Mutating a nanobody against a nucleotidyltransferase domain

A glutamate on one of the target's helices formed the charged centre of this site, with a phenylalanine beside it and a β-strand nearby. The target was a polymerase beta nucleotidyltransferase domain-containing protein from Spirochaetaceae, and the binder was a nanobody. All structures and changes in binding came from computation, not experiment.

Target sequence: MERQEILDSISSYFEFRTDIHTVIVYGSVAGGNYGKESDVDIALASSTPLGYKGLLRMNTDLQLKLHRNIDLIDLDKAKGLIHYKIISKGLRLKYSGRELSAHMIRALDFKTDFLPQLTAMQIKRIEKTAYGS

Starting nanobody: QVQLVESGGGLVQAGGSLRLSCAASGYTDDLYRIGWFRQAPGKEREGVAAMTLDDGSTLYADSVKGRFTISRDKGKNTVYLQMDSLKPEDTATYYCAARPRYPYVSDYRHWGQGTQVTVSS

Predicted structure:
Amino acid sequence: MERQEILDSISSYFEFRTDIHTVIVYGSVAGGNYGKESDVDIALASSTPLGYKGLLRMNTDLQLKLHRNIDLIDLDKAKGLIHYKIISKGLRLKYSGRELSAHMIRALDFKTDFLPQLTAMQIKRIEKTAYGS
Amino acid sequence: QVQLVESGGGLVQAGGSLRLSCAASGYTDDLYRIGWFRQAPGKEREGVAAMTLDDGSTLYADSVKGRFTISRDKGKNTVYLQMDSLKPEDTATYYCAARPRYPYVSDYRHWGQGTQVTVSS
């Protein structure tokens, strides 16, 4: 299954899910270093709380559709480096500017607070990526 | 500019059938999906069915699977919704809607004016 077919299938699954407002693919599929057997990593955010059973059902549905192992996480519960990587390097299949900007601010704050020796050039790149322009 | 025009709505008895049409015109080259949404009074608008224009693949809301069929007239930008085994809870205004592929956003940007479907018991 081609990378674009994987992305299109995920987009289709969430097409009519109005309660899921943010869908971001990260990890190897996002970076382009994926293999045919690589896991598909997906971060989700919902207007209503995601429960264990809700995540499990979506995971099962997507595994059947994609024939691959699927790793779903709740973006609102993600922290630290993984949250930063999702926001800065993930493929945004579904999002809104309002919902995502709060996560961008969190990711910038994490980088600033925990990586103080970064060069000005890297900080400028991160700020440009986090806020767009 | 993309223009979507729905037709085929009406009043039908429960168990009956209707066929909705959506004619798309204008700058349609960037469209990725075209589909149907519905809104009943006092309820939020919900997705019903959609078709990916590139390969004809379809998707359906669980509430209509097995009863509704989305199809396309090849060579024309007309999409149909065949609605069989209609129930009173299918009563709604039905909208045709379309979206581009990029960015990967389930944000339907083009909407028709809607056509009323009323299913009597």
């Amino acid at each position: 299954m081609e990378r674009q077919e994987i992305l299109d299938s995920i987009s289709s699954y969430f097409e009519f899910r109005t309660d899921i407002h943010t869908v971001i693919v990260y990890g190897s599929v996002a970076g382009g270093n994926y293999g045919k057997e690589s896991d598909v990593d997906i971060a989700l955010a919902s207007s209503t709380p995601l429960g264990y059973k809700g995540l499990l059902r979506m995971n099962t549905d997507l595994q059947l559709k994609l024939h691959r192992n699927i790793d779903l996480i709740d973006l609102d519960k993600a922290k630290g480096l993984i949250h930063y990587k999702i926001i800065s390097k993930g493929l945004r299949l579904k999002y809104s500017g309002r919902e995502l900007s709060a996560h961008m601010i969190r990711a910038l704050d994490f980088k600033t607070d925990f990586l103080p020796q970064l060069t000005a050039m890297q900080i400028k790149r991160i700020e440009k990526t986090a806020y767009g322009s | 500019q993309v223009q979507l025009v729905e037709s085929g709505g009406g009043l039908v008895q429960a168990g009956g059938s209707l066929r909705l049409s959506c004619a798309a015109s204008g700058y349609t080259d960037d469209l990725y999906r075209i589909g149907w949404f519905r809104q009943a009074p006092g309820k939020e608008r919900e997705g019903v069915a959609a078709m990916t224009l590139d390969d004809g693949s379809t998707l359906y809301a669980d509430s209509v699977k097995g009863r509704f069929t989305i199809s396309r007239d090849k060579g024309k930008n007309t999409v149909y919704l065949q609605m069989d085994s209609l129930k009173p809870e299918d009563t709604a205004t039905y909208y045709c809607a379309a979206r581009p592929r990029y960015p990967y956003v389930s944000d339907y940007r083009h909407w028709g004016q809607g056509t009323q479907v009323t299913v009597s018991s």

Numbering runs sequentially along each chain, without an antibody scheme. In the starting model, that glutamate, target Glu15, formed salt bridges with nanobody Arg33 and Arg99 and hydrogen bonds with Ser106 and Tyr108. Nanobody Phe37, Ala50 and Leu59 lay against target Phe16, while CDR3 reached the strand around target Leu93. This design was the first baseline, the running best from which each mutant was made and against which it was judged.

Ser106Tyr, in CDR3, was predicted to weaken binding. The serine had hydrogen-bonded to target Glu15 and touched Lys94. The mutant could not be placed reliably, so crowding by the larger ring was only a possible explanation.

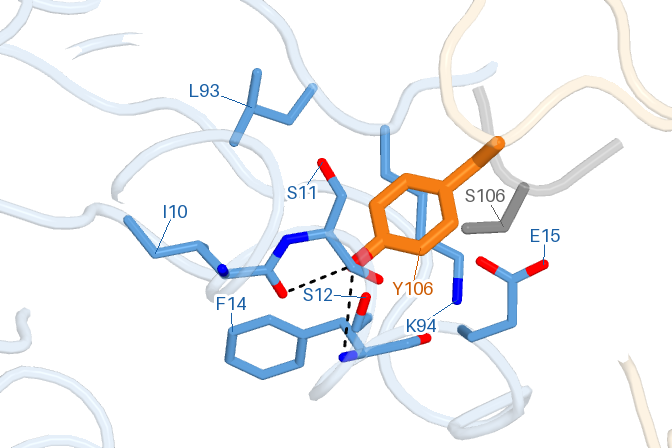
Ser106Tyr near target Ser11, Glu15 and Lys94, with the old side chain gray, the new one orange and target residues blue. Only one of the repeated predictions is pictured each time, with dashes for its possible hydrogen bonds; the discussion ignores those that don't recur across predictions.

Arg99Thr/Tyr104His, both in CDR3, had lower predicted affinity. Threonine could not replace the arginine's salt bridge to target Glu15, and the tyrosine had contacted target Gln4 and Leu93. The mutant's position was uncertain, and neither mutation could be blamed individually.

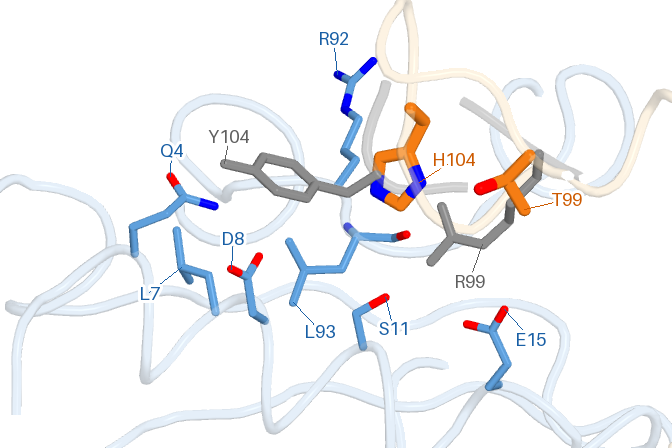
Arg99Thr/Tyr104His laid onto the earlier design's pose, near target Gln4, Glu15 and Leu93.

With Tyr104Trp, computed binding went down. Tryptophan was bulkier and lacked the hydroxyl with which tyrosine could bond to target Gln4, but no dependable model showed what it did instead.

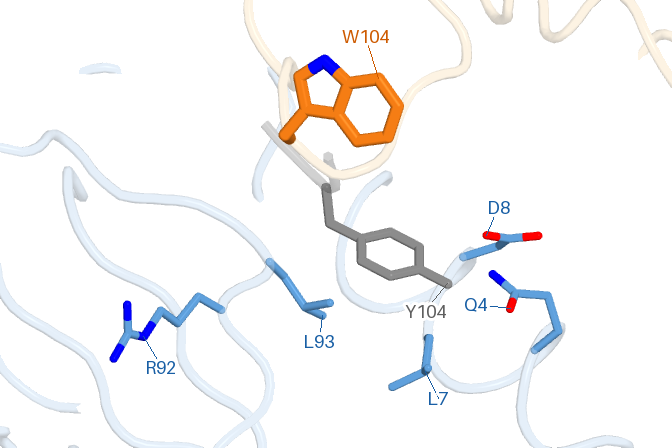
Tyr104Trp laid onto the earlier design's pose, near target Gln4, Leu7 and Leu93.

Leu59Lys/Asp107Asn was predicted to strengthen binding and became the baseline. In CDR2, leucine had rested against target Ser12, Glu15 and Phe16. Lysine kept the Phe16 contact, while its charged tip formed a salt bridge with Glu15 and a hydrogen bond to the Ser12 backbone. In CDR3, aspartate had made no lasting contact, whereas asparagine touched target Lys94 and Tyr95 and bonded to the latter's backbone. Either mutation, or both, could have supplied the gain.

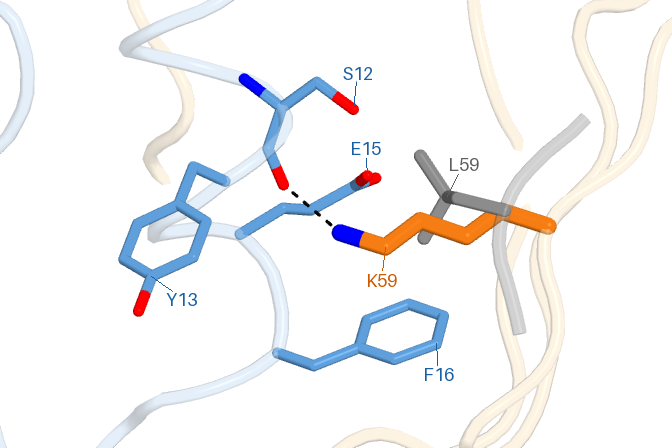
Leu59Lys beside target Ser12, Tyr13, Glu15 and Phe16.

Pro103Leu/Tyr104Met left predicted affinity about the same and was not kept. Neither proline nor leucine at CDR3 position 103 engaged the target. Methionine gave up the tyrosine's contacts with target Gln4, Leu7 and Ser11, suggesting that these were dispensable.

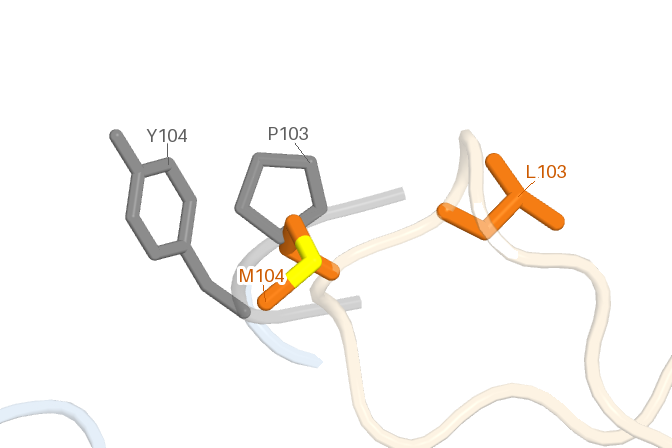
Pro103Leu/Tyr104Met with the old binder laid onto the new pose and no target residue close enough to draw.

Arg33His, in CDR1, was inferior by the score. Arginine had formed a salt bridge with target Glu15, while the shorter, mostly uncharged histidine made no persistent contact. Reach and positive charge both probably mattered.

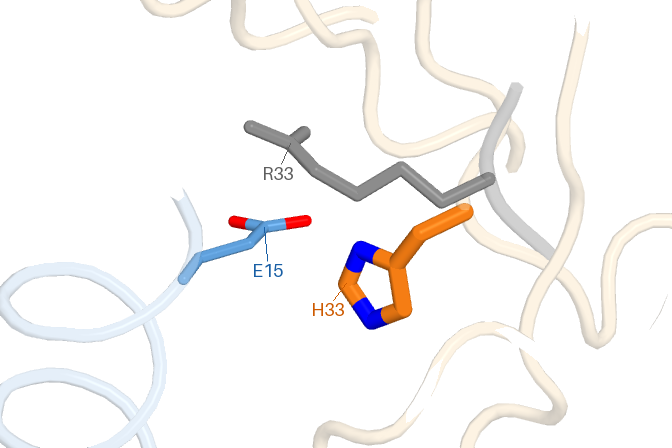
Arg33His beside target Glu15.

Computed binding fell sharply with Asp30Ser/Lys59Leu, which had no reliable placement. Asp30 in CDR1 had made no regular target contact, whereas leucine could not reproduce the lysine's bonds to target Ser12 and Glu15. That made position 59 the likelier cause, although the pair did not isolate it.

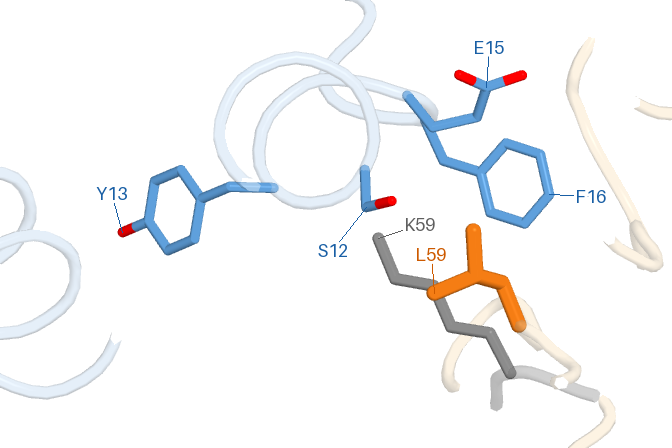
Lys59Leu beside target Ser12, Glu15 and Phe16.

Ser106Ile made no real difference to predicted affinity, so serine stayed. In this baseline, serine touched target Ser11 and hydrogen-bonded to the Leu93 backbone. Isoleucine kept the bond between the two backbones and lay against target Ser11, Phe14, Glu15 and Lys94, perhaps offsetting the loss of the hydroxyl.

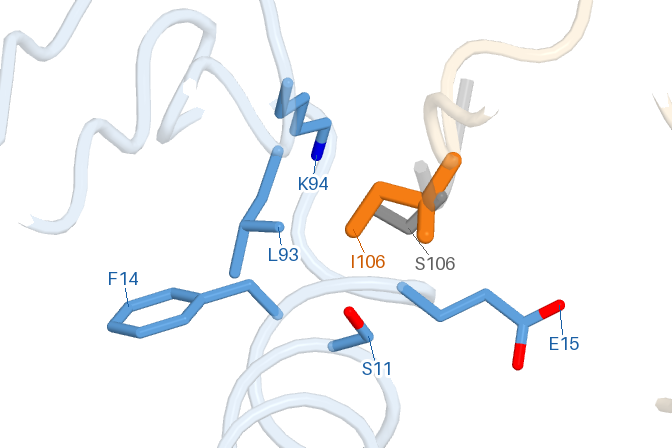
Ser106Ile among target Ser11, Phe14, Glu15, Leu93 and Lys94.

Predicted affinity was higher for Val105Pro, which was carried forward. This CDR3 valine had only grazed target Ser11, Arg92 and Leu93, but proline sat against Tyr95. Nanobody Tyr104 also gained hydrogen bonds to target Leu7 and Asp8, while Phe37 lost contact with target Phe16. Proline suits aromatic neighbours and restricts the backbone, so it may have helped through both packing and loop shape.

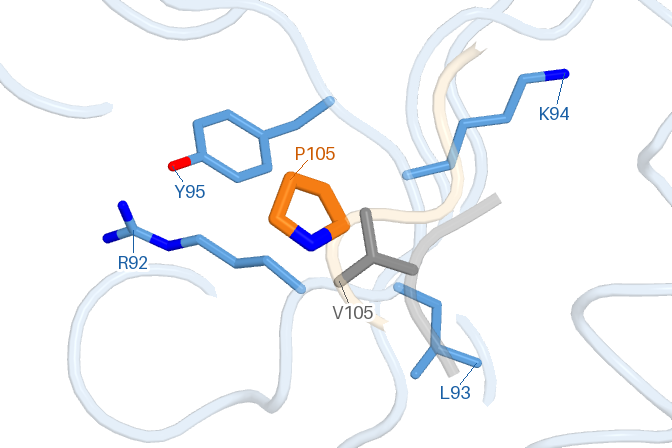
Val105Pro beside target Arg92, Leu93, Lys94 and Tyr95.

Arg33Asn/Lys59Tyr was predicted to weaken binding greatly. Both original residues had formed salt bridges with target Glu15, and both replacements were neutral. Lost charge pairing was a plausible cause, but the mutant's placement was uncertain and the two effects could not be separated.

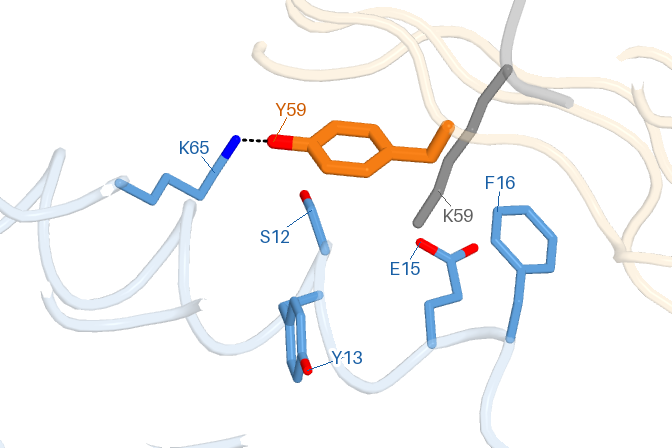
Lys59Tyr near target Ser12, Glu15 and Phe16.

Computed binding went up with Tyr104Ala, making it the new baseline. Tyrosine had hydrogen-bonded to target Gln4, Leu7 and Asp8 and touched Leu93, yet alanine made no lasting contact. Elsewhere, nanobody Tyr32 gained a hydrogen bond to target Asp8, and Phe37 returned to target Phe16. Nanobody Lys59 lost its Glu15 salt bridge but bonded to the target's Tyr13 backbone. Removing the ring may have let the nanobody settle differently, since the alanine's own contacts explained nothing.

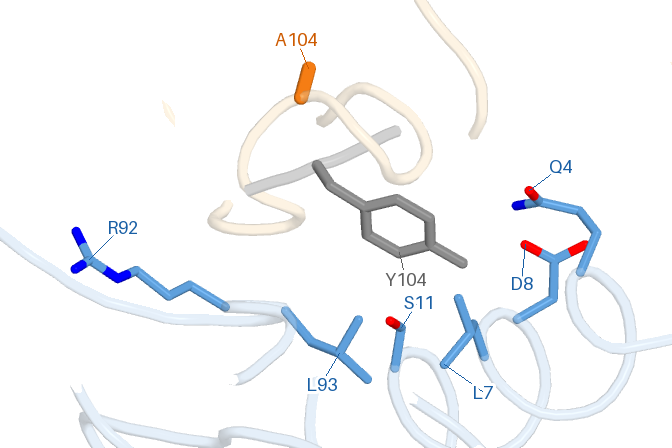
Tyr104Ala near target Gln4, Leu7, Asp8 and Leu93.

Tyr108Phe, in CDR3, lowered predicted affinity. The ring still lay against target Glu15, but the hydrogen bond was gone. Because the mutation removed only a hydroxyl, that bond was the likely source of the difference.

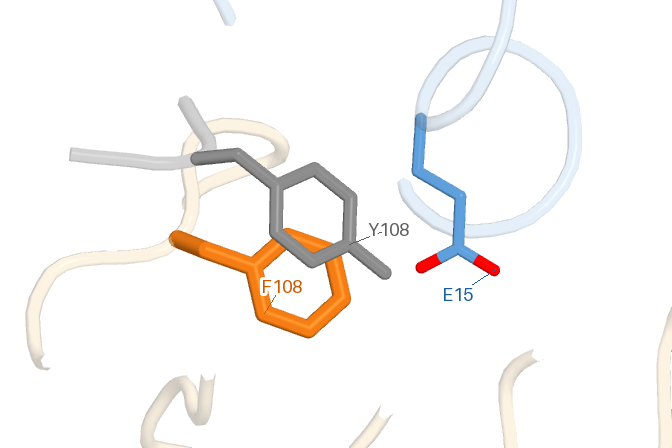
Tyr108Phe beside target Glu15.

Ser106Ile, made on the current baseline, was far inferior by the score. Serine now hydrogen-bonded to target Ser11, which isoleucine could only touch, although the backbone bond to Leu93 survived. Nanobody Tyr32, Lys59 and Arg99 lost hydrogen bonds to target Asp8, Tyr13 and Ser12, respectively, and the return of the Lys59 salt bridge did not compensate. A previously neutral mutation had become costly, perhaps because the altered loop left less room.

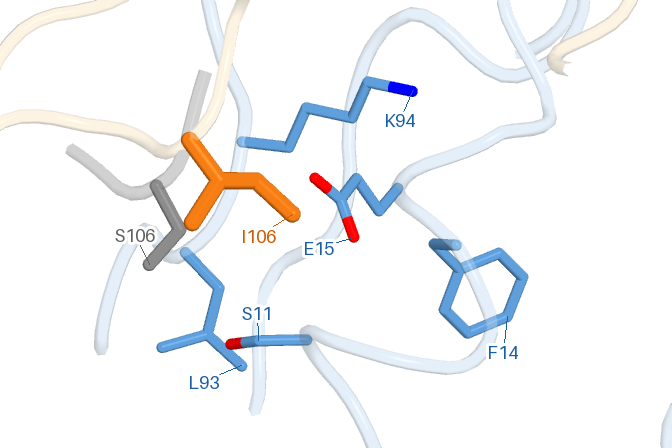
Ser106Ile among target Ser11, Glu15, Leu93 and Lys94.

For Pro103Asn, predicted affinity was lower. Neither residue held a contact with the target, but nanobody Tyr32 and Lys59 lost their bonds to target Asp8 and Tyr13 as other contacts shifted. The effect was presumably indirect, through loop shape, although leucine had been tolerated here in an earlier pair.

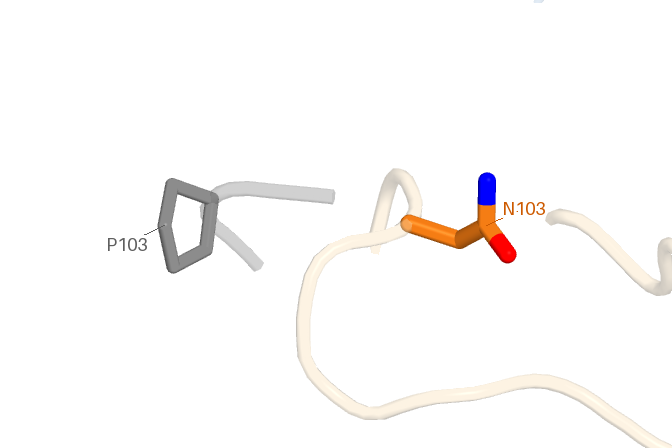
Pro103Asn with the old binder laid onto the new pose and no target residue close enough to draw.

Ser106Trp sent computed binding steeply down. Tryptophan touched target Asp8, Ser11 and Leu93 and kept the backbone bond, but lost the serine's hydrogen bond to Ser11. Nanobody Arg99 also lost its bonds to target Ser12 and Glu15, suggesting that the bulky ring disturbed the surrounding interface.

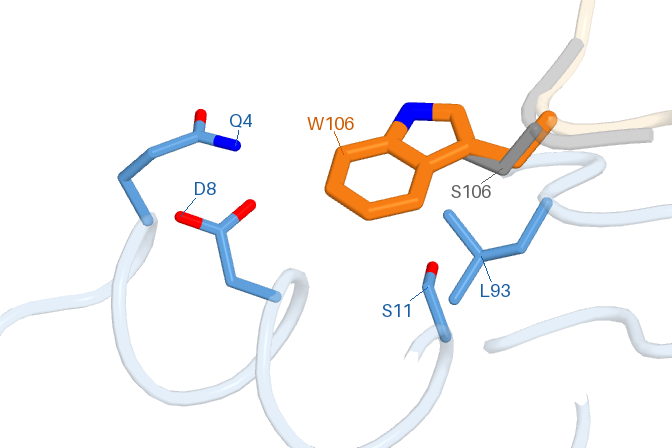
Ser106Trp near target Gln4, Asp8, Ser11 and Leu93.

The best design overall carried Leu59Lys/Tyr104Ala/Val105Pro/Asp107Asn. Its predicted affinity was far higher than that of the starting nanobody, and its interface was modelled with confidence.

Final nanobody: QVQLVESGGGLVQAGGSLRLSCAASGYTDDLYRIGWFRQAPGKEREGVAAMTLDDGSTKYADSVKGRFTISRDKGKNTVYLQMDSLKPEDTATYYCAARPRYPAPSNYRHWGQGTQVTVSS

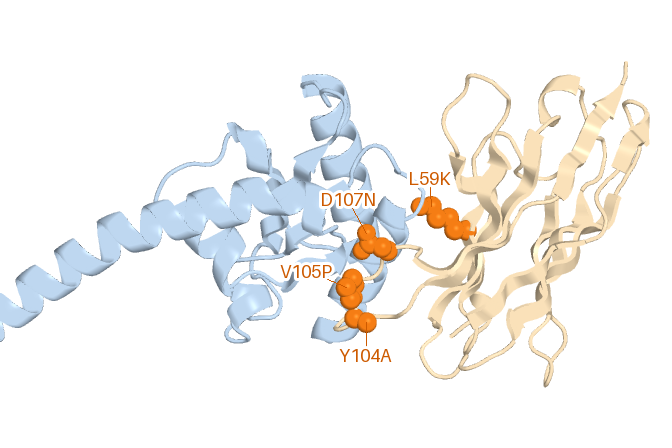
The whole final complex, with the target pale blue, the nanobody pale orange and side chains that differ from the start as orange spheres.

The predictions favored a binder that met target Glu15 with long, positive side chains at positions 33 and 99 and a tyrosine hydroxyl at 108. They favored lysine at 59, bonding to the helix backbone and joining nanobody Phe37 and Ala50 around target Phe16, though its contribution was never isolated. Along the target strand, the preferred arrangement was Pro105 against Tyr95, a small, polar Ser106 bonded to Leu93 and nearby Ser11, and Asn107 bonded to the Tyr95 backbone. Nanobody Tyr32 and Arg101 met target Asp8, and Tyr102 covered target Leu7, Leu91 and Leu93, but these positions were never varied. Away from direct contact, the predictions favored alanine at 104 and retaining proline at 103. They argued against large rings at 104, bulk at 106, and stripping charge or hydrogen-bond donors from around target Glu15.